How does an antibody cover a greasy patch while also accommodating the charges around it? This site on LacA, a galactose-6-phosphate isomerase subunit from Clostridium acetobutylicum, poses that problem: its helices expose nonpolar side chains, with acids and lysines close by.

The target: MKIAIGADTDGFELKEHLKNYLKSKGIEVIDKTPEKGINLVKSASLVAQAVMNKEADRAVAIDEYGAGSFMVGAKHKGIICAEVSDEHSAKMTSQHNSANMLAIGAGIVGKRLAEGMLDAYIAEKYAGGRHQIRVDMLNKML

The starting antibody Fv: VH: QVQLVQSGAEVKKPGASVKVSCKAFGYIFEEFAIHWVRQAPGQGLEWVGWIIPNVGQTNYAQKFQGRVTMTRDTSISTAYMELSRLRSDDTAVYYCARFDFRRMKLDIWGQGTMVTVSS VL: DIQMTQSPSSVSASVGDRVTIACRASESVRFNLNWYQQRPGKAPQLLIYAASNLHSGVPSRFSGSGSGTDFTLTINSLQPEDFATYYCQQAASINFTFGGGTKLEIK

Co-folded model of the target and the binder:
Amino acid sequence: MKIAIGADTDGFELKEHLKNYLKSKGIEVIDKTPEKGINLVKSASLVAQAVMNKEADRAVAIDEYGAGSFMVGAKHKGIICAEVSDEHSAKMTSQHNSANMLAIGAGIVGKRLAEGMLDAYIAEKYAGGRHQIRVDMLNKML
Amino acid sequence: QVQLVQSGAEVKKPGASVKVSCKAFGYIFEEFAIHWVRQAPGQGLEWVGWIIPNVGQTNYAQKFQGRVTMTRDTSISTAYMELSRLRSDDTAVYYCARFDFRRMKLDIWGQGTMVTVSS
Amino acid sequence: DIQMTQSPSSVSASVGDRVTIACRASESVRFNLNWYQQRPGKAPQLLIYAASNLHSGVPSRFSGSGSGTDFTLTINSLQPEDFATYYCQQAASINFTFGGGTKLEIK
């Protein structure tokens, strides 16, 4: 599995953490925003396009709230983008909604929750803690 | 300073089309969306749709699907909204507004363009 | 689409009064709720974003609160320039919707 990852300025620190986390689990990561300072529209578009162009299987976009990256990603052809903020939602969007792009808010989730969300998004579910903030995946994908 | 300047008022017959322009100043046009919002006389605000000038992605309210087309010319930092098959209930002021994806807000509004549809 | 209901549709108040305007969403919008002021004959202007954040240049007498489905705009110590129409707007969906508006009139 190949994952394209990208972030704007607000999501950059979390992106760097999650990139290293995914690599430690043996996942090939394509960093579309290796340097800080890319704007949200560009960062979300780059990872969505990586999936559209079959460079990556899935995309992860990170900004302050996640909602902006969700909105930008949702209008890319062939992209099913989900905005998630807990492990259960990340699992459900992978298993039931076939989401190939995930939008995460760095101002919403911490590093540990974000790791658990990626674990649930990519693989079979784990027995772990539940952090419920909000689930609105299908209503935001249109 | 940051501003949006719209084209002037239009008077149209039913069945015609109108194209309203929205020129952006003082910011990087491709980093934001442009939303279009209308307001019929004495009525509230009604969202029409948005365009992301970077690649040109659009999203339209269901009510306007098939009648509205939003475009842009990034070389002159200008967004356009074209509404076809006009009806008398399309009479409204049409606003463009800049959408900041980082903060999820419509932070800069154009002055509005009155479109009057009458026989 | 997410329906936004404002109440009251109009309110009469005097300079110096405290006014509260409600906005309800048909489903959760979390904190993605904005408030706009529109003076007669003018374009709308942003007041509050993300439910409670004052936009740059907005006086501190304005405040927003709420999350999920129920939101409130409060104006403390009304000023003459505050007599306008106020709109809530959700930014949680890619299909935006506005509330019907609340007209604030001088008593």

Every structure and outcome here is computed, with nothing measured in an assay. Antibody residues carry HC (heavy chain) or LC (light chain), and unprefixed residues belong to the target. Numbering runs sequentially along each chain. Each mutant is built on and compared with the current lead, initially the starting Fv.

## Mutant 1: CDR-L3

LC Asn95 to Trp scores level with the current lead. The asparagine has no stable partner, whereas the indole reaches Met141. Meanwhile HC Ile52 leaves Val72 and HC Asn59 loses its hydrogen bond to Lys75, perhaps cancelling the gain. The change is dropped.

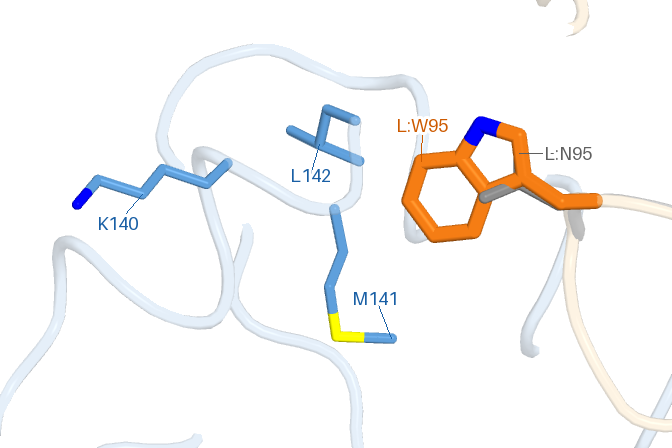
LC Asn95 to Trp near Met141, with the old side chain gray, the new one orange and target residues blue. Throughout, dashed lines are the polar contacts of just the one model drawn; a bond that most other predictions lack is treated as absent in the text.

## Mutant 2: CDR-H1 and L3

HC Glu31 to Asn with LC Ala92 to His is expected to hurt. HC Asn31 still touches Asn39 but lacks the glutamate's hydrogen bond. The histidine, replacing an unengaged alanine, only grazes Phe70, which may be poor compensation. Neither is kept.

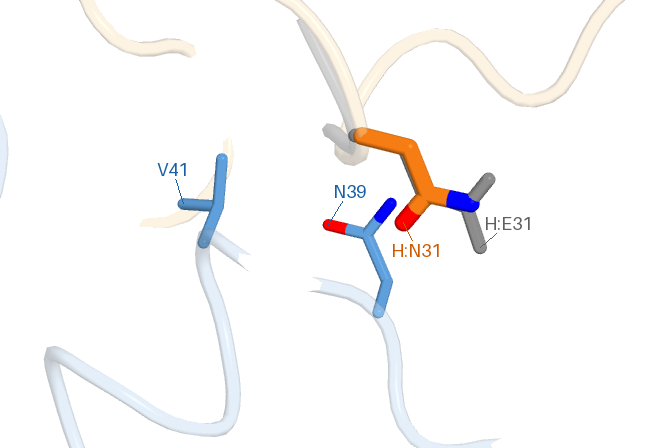
HC Glu31 to Asn beside Asn39 and Val41.

## Mutant 3: CDR-L3

LC Ala92 to Lys leaves predicted affinity about the same. Neither side chain holds a steady contact, so the added charge apparently finds no partner. The alanine stays.

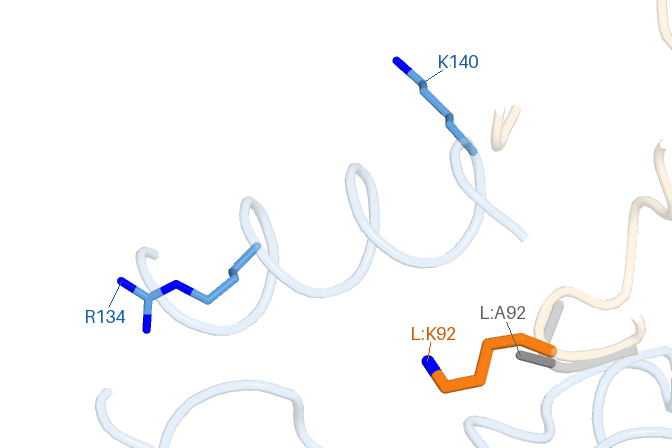
LC Ala92 to Lys, shown with Arg134 and Lys140.

## Mutant 4: CDR-H1, H2 and H3

With HC Phe32 to Tyr, HC Asn54 to Tyr and HC Phe101 to Leu, the modelled interaction gets much stronger. All three enter the current lead.

HC Asn54 touches only Val41, while the tyrosine lies along the helix against Val41, Lys42 and Ser45. HC Leu101 keeps the phenylalanine's contacts with Leu40, Gly68 and Met71 but gives up Val41 and Val72. Either ring at HC 32 just brushes Val41. The broader coverage at HC 54 is a plausible cause, though no change is tested alone.

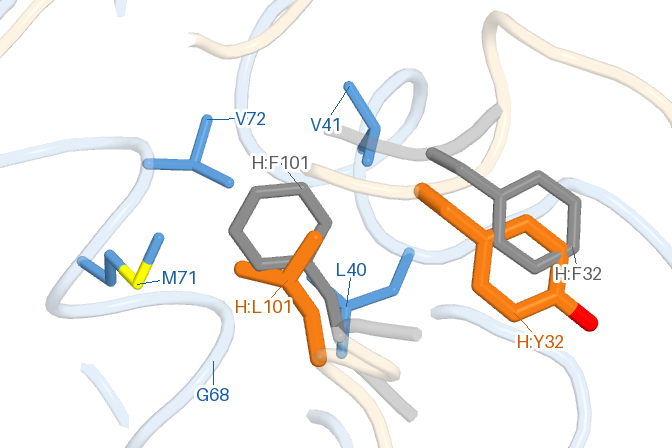
HC Phe101 to Leu and HC Phe32 to Tyr, with Leu40, Val41 and Met71.

## Mutant 5: CDR-H3 and L1

HC Arg102 to Tyr plus LC Arg30 to Met scores far below the current lead and is discarded. The arginines form salt bridges with Asp10 and Glu83, respectively, which neutral replacements cannot do. Losing one or both may matter, but the mutant cannot be placed reliably, so its contacts are unknown.

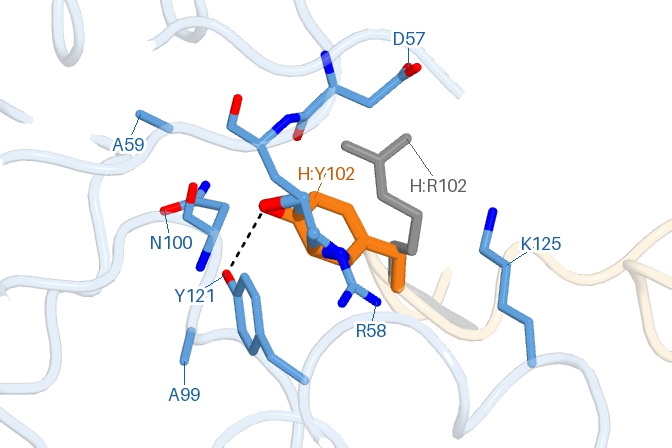
HC Arg102 to Tyr, with the old binder overlaid on the new pose near Arg58 and Tyr121.

## Mutant 6: CDR-H2 and H3

Combining HC Ile52 to Trp, HC Val55 to Thr and HC Arg103 to Ile makes predicted affinity much lower. In the current lead, which stands, HC Ile52 rests on Met71 and Val72, HC Val55 skims the surface, and HC Arg103 pairs with Asp10. Crowding or lost charge could be responsible, but there is no trustworthy pose to check.

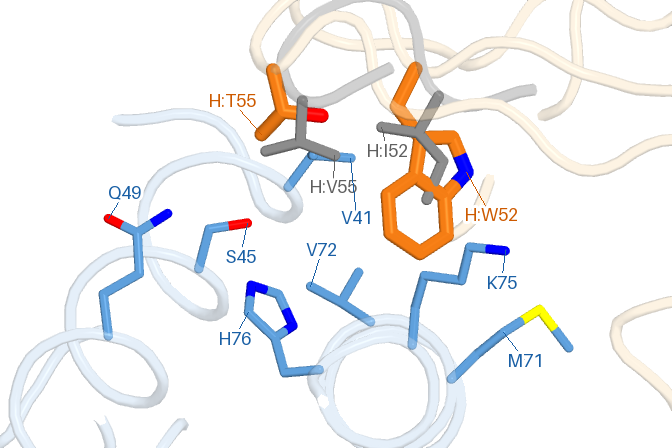
HC Ile52 to Trp and HC Val55 to Thr, with Ser45, Val72 and His76.

## Mutant 7: CDR-H1 and H2

HC Glu30 to Val with HC Ile52 to Trp is expected to hurt badly, and both are dropped. The new arrangement is uncertain. Because the glutamate hardly reaches Val41, suspicion falls on the bulky indole, which may not fit where isoleucine meets Met71 and Val72.

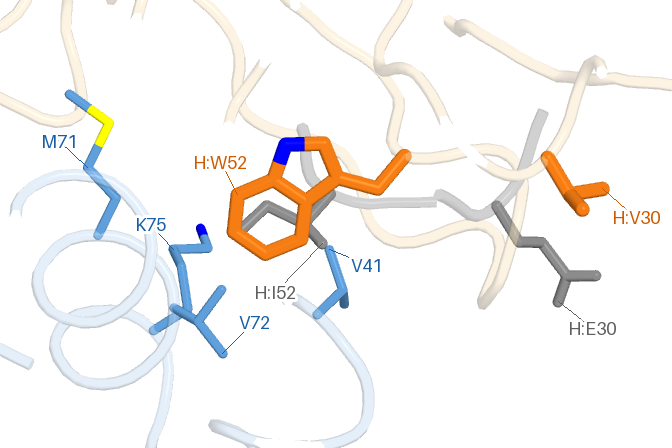
HC Ile52 to Trp and HC Glu30 to Val, with Val41, Met71 and Val72.

## Mutant 8: CDR-H1 and H2

After HC Glu31 to Leu, HC Gln57 to Asn and HC Thr58 to Trp, the modelled interaction gets far weaker. The current lead stays, with HC Glu31 against Asn39, HC Gln57 hydrogen-bonded to His76 and the Lys75 backbone, and HC Thr58 grazing Lys75. The mutant has no dependable pose, so contacts cannot identify the culprit.

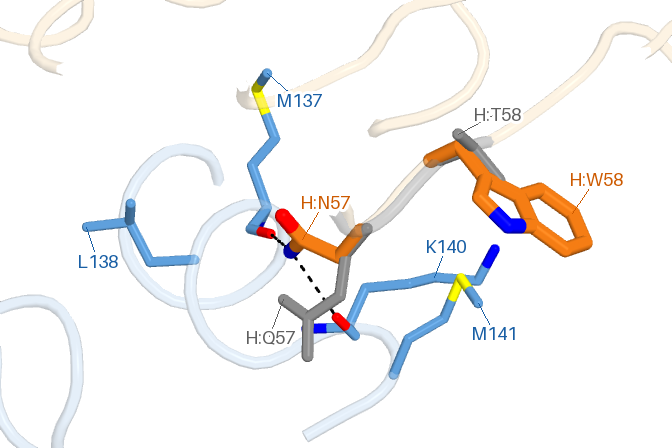
HC Gln57 to Asn and HC Thr58 to Trp, with the old binder overlaid on the new pose near Met137 and Met141.

## Mutant 9: CDR-H2 and H3

HC Gln57 to Leu with HC Phe99 to Leu scores above the current lead and replaces it. HC Leu57 gives up the glutamine's hydrogen bonds but still leans on Lys75 and His76. HC Leu99 touches Met71 as the ring does, and HC Met104 regains contact with that methionine.

Exposed hydrogen bonds compete with water, so these may be cheap to lose, and a smaller side chain may ease the fit around Met71. Either change could supply the gain.

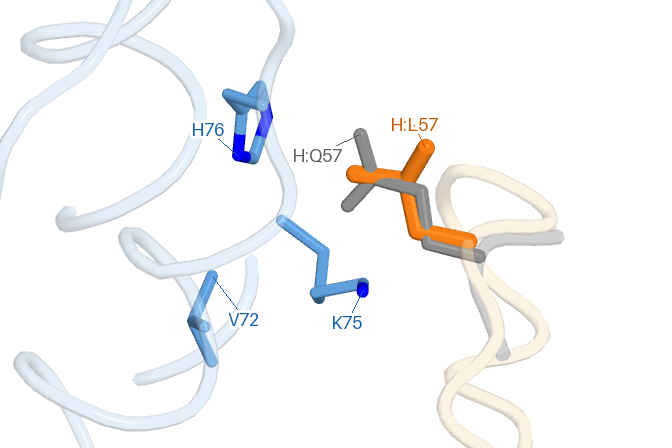
HC Gln57 to Leu beside Val72, Lys75 and His76.

## Mutant 10: CDR-H2, H3 and L2

For HC Trp50 to Tyr, HC Arg102 to Lys and LC Asn53 to Ile, predicted affinity is much lower, and none is kept. The tyrosine retains Met71 and Lys75, the lysine pairs with Asp8 as well as Asp10, and LC 53 still skims Tyr65. Elsewhere, HC Arg103 switches from Asp10 to Glu64, and LC Phe31 leaves Tyr65 and Ile108. These shifts do not clearly explain so large a drop.

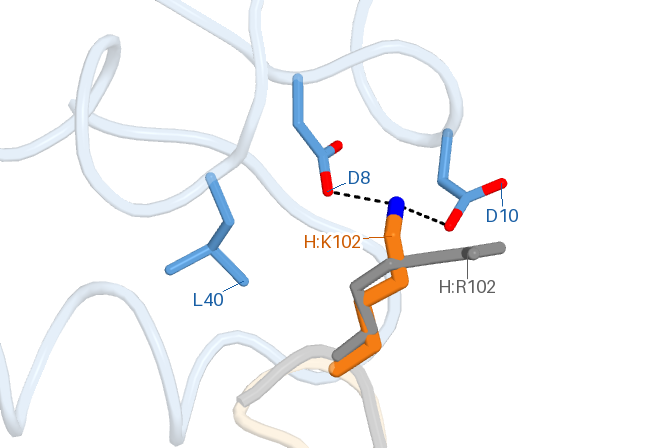
HC Arg102 to Lys near Asp8, Asp10 and Leu40.

## Mutant 11: CDR-L3

LC Ile94 to Leu is expected to make little difference and is not adopted. Both isomers cover Phe70, Met71 and Ala74, suggesting that either shape fits. HC Arg103 loses Asp10 and LC Phe31 loses Tyr65 and Ile108 here too, so those losses need not be costly.

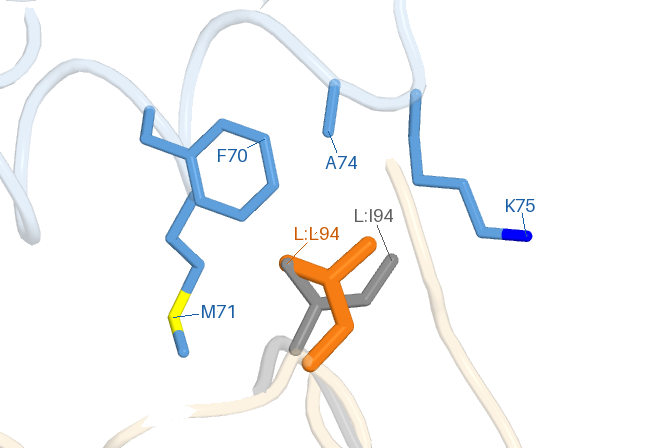
LC Ile94 to Leu against Phe70, Met71 and Ala74.

## Mutant 12: CDR-H3 and L3

HC Met104 to Val with LC Phe96 to Arg scores far below the current lead and is set aside. Both original residues touch Met71, and HC Met104 also meets Ala67. No reliable pose emerges, but valine may be too short, and burying arginine's charge against methionine is probably expensive.

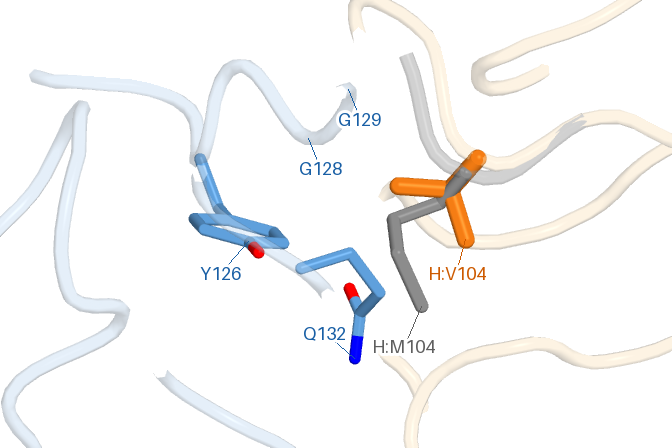
HC Met104 to Val, with the old binder overlaid on the new pose near Tyr126 and Gln132.

## Mutant 13: CDR-L1

With LC Asn32 to Leu, predicted affinity is slightly higher, and the change joins the current lead. The asparagine makes no lasting contact, whereas leucine settles against Tyr65. Nonpolar contact with that aromatic side chain likely explains the small gain.

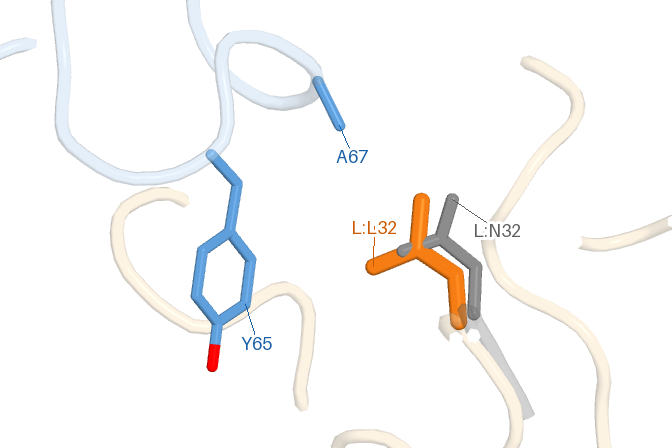
LC Asn32 to Leu beside Tyr65 and Ala67.

## Mutant 14: CDR-H3

HC Arg102 to Val leaves the modelled interaction essentially unchanged. A salt bridge to Asp10 gives way to nonpolar contact with Leu40, apparently an even trade. The arginine stays, though its charge seems dispensable.

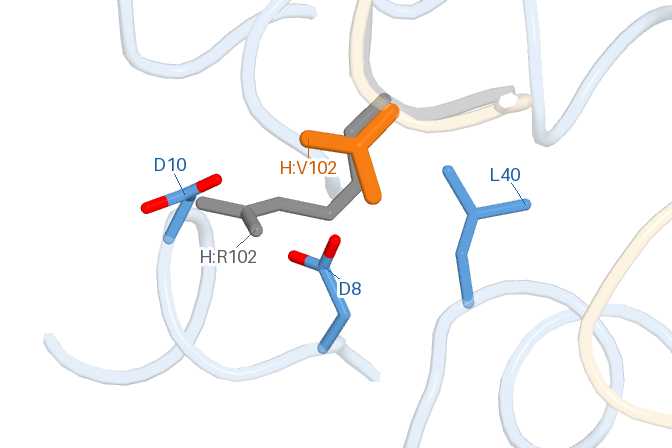
HC Arg102 to Val near Asp10 and Leu40.

## Mutant 15: CDR-H2 and L3

HC Val55 to Glu with LC Ile94 to Leu roughly ties the current lead, which is retained. Glutamate hydrogen-bonds to Ser45, Gln49 and His76, which valine only brushes, while LC 94 keeps its partners. The cost of stripping water from the carboxylate, or the loss of Met71 contacts from HC Met104 and LC Phe96, may offset the new bonds.

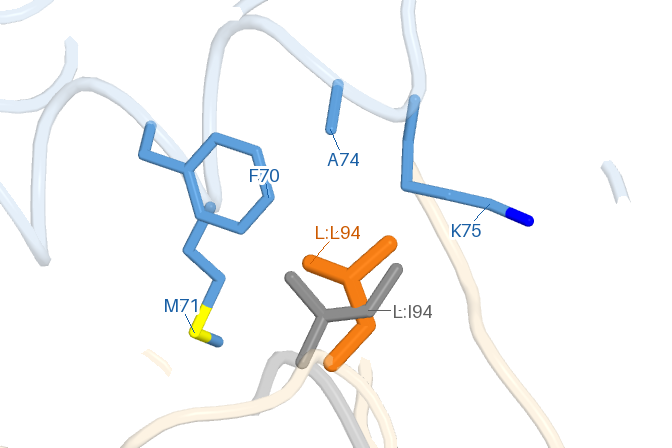
LC Ile94 to Leu with Phe70, Met71 and Ala74.

## Mutant 16: CDR-H2 and L1

HC Ile52 to Trp plus LC Arg30 to Glu is expected to hurt greatly, and neither is kept. At LC 30, a salt bridge to Glu83 becomes a close approach of two negative charges. The tryptophan keeps Val72 and adds Val41, while HC Tyr54 loses Val41, Lys42 and Ser45. Repulsion and crowding could both contribute.

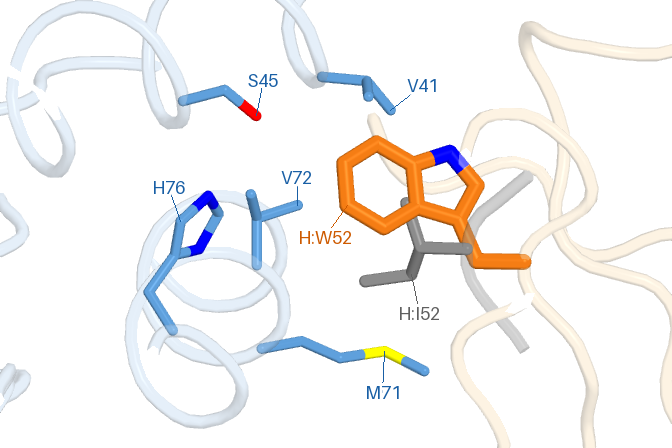
HC Ile52 to Trp among Val41, Ser45 and Val72.

## What the predictions favor

The best design is mutant 13, with predicted affinity far above the start. It carries HC Tyr32, HC Tyr54, HC Leu57, HC Leu99, HC Leu101 and LC Leu32.

Its sequence: VH: QVQLVQSGAEVKKPGASVKVSCKAFGYIFEEYAIHWVRQAPGQGLEWVGWIIPYVGLTNYAQKFQGRVTMTRDTSISTAYMELSRLRSDDTAVYYCARLDLRRMKLDIWGQGTMVTVSS VL: DIQMTQSPSSVSASVGDRVTIACRASESVRFLLNWYQQRPGKAPQLLIYAASNLHSGVPSRFSGSGSGTDFTLTINSLQPEDFATYYCQQAASINFTFGGGTKLEIK

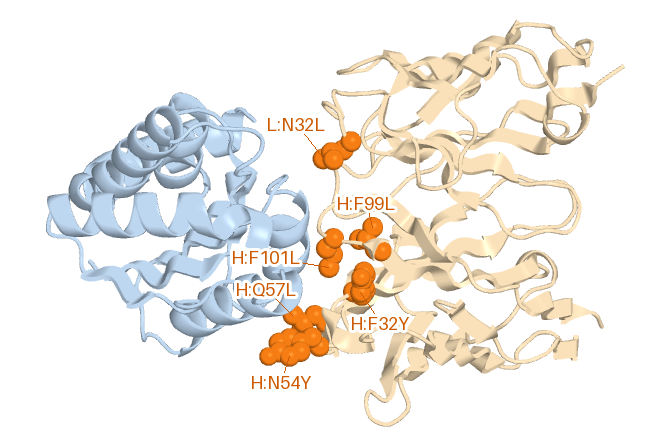
The final complex, with the target pale blue, the binder pale orange and changed side chains as orange spheres.

The predictions favor a nonpolar enclosure for Met71, built from aromatic HC Trp50 and LC Phe96 alongside HC Leu99, HC Leu101, HC Met104 and isoleucine or leucine at LC 94. Around it, they favor compact HC Ile52 on Val72, tyrosine at HC 54 along the Val41 helix, and leucines at HC 57 and LC 32 against Lys75 and Tyr65, respectively. Of the retained changes, only LC Leu32 is tested alone.

At the acidic rim, the favored design pairs LC Arg30 with Glu83 and HC Arg103 with Asp10, while HC 102 accepts arginine or valine. Extra hydrogen bonds do not guarantee a predicted gain. The combined changes argue against tryptophan at HC 52, removing or reversing the charge at LC 30, and bringing a charge into the Met71 enclosure.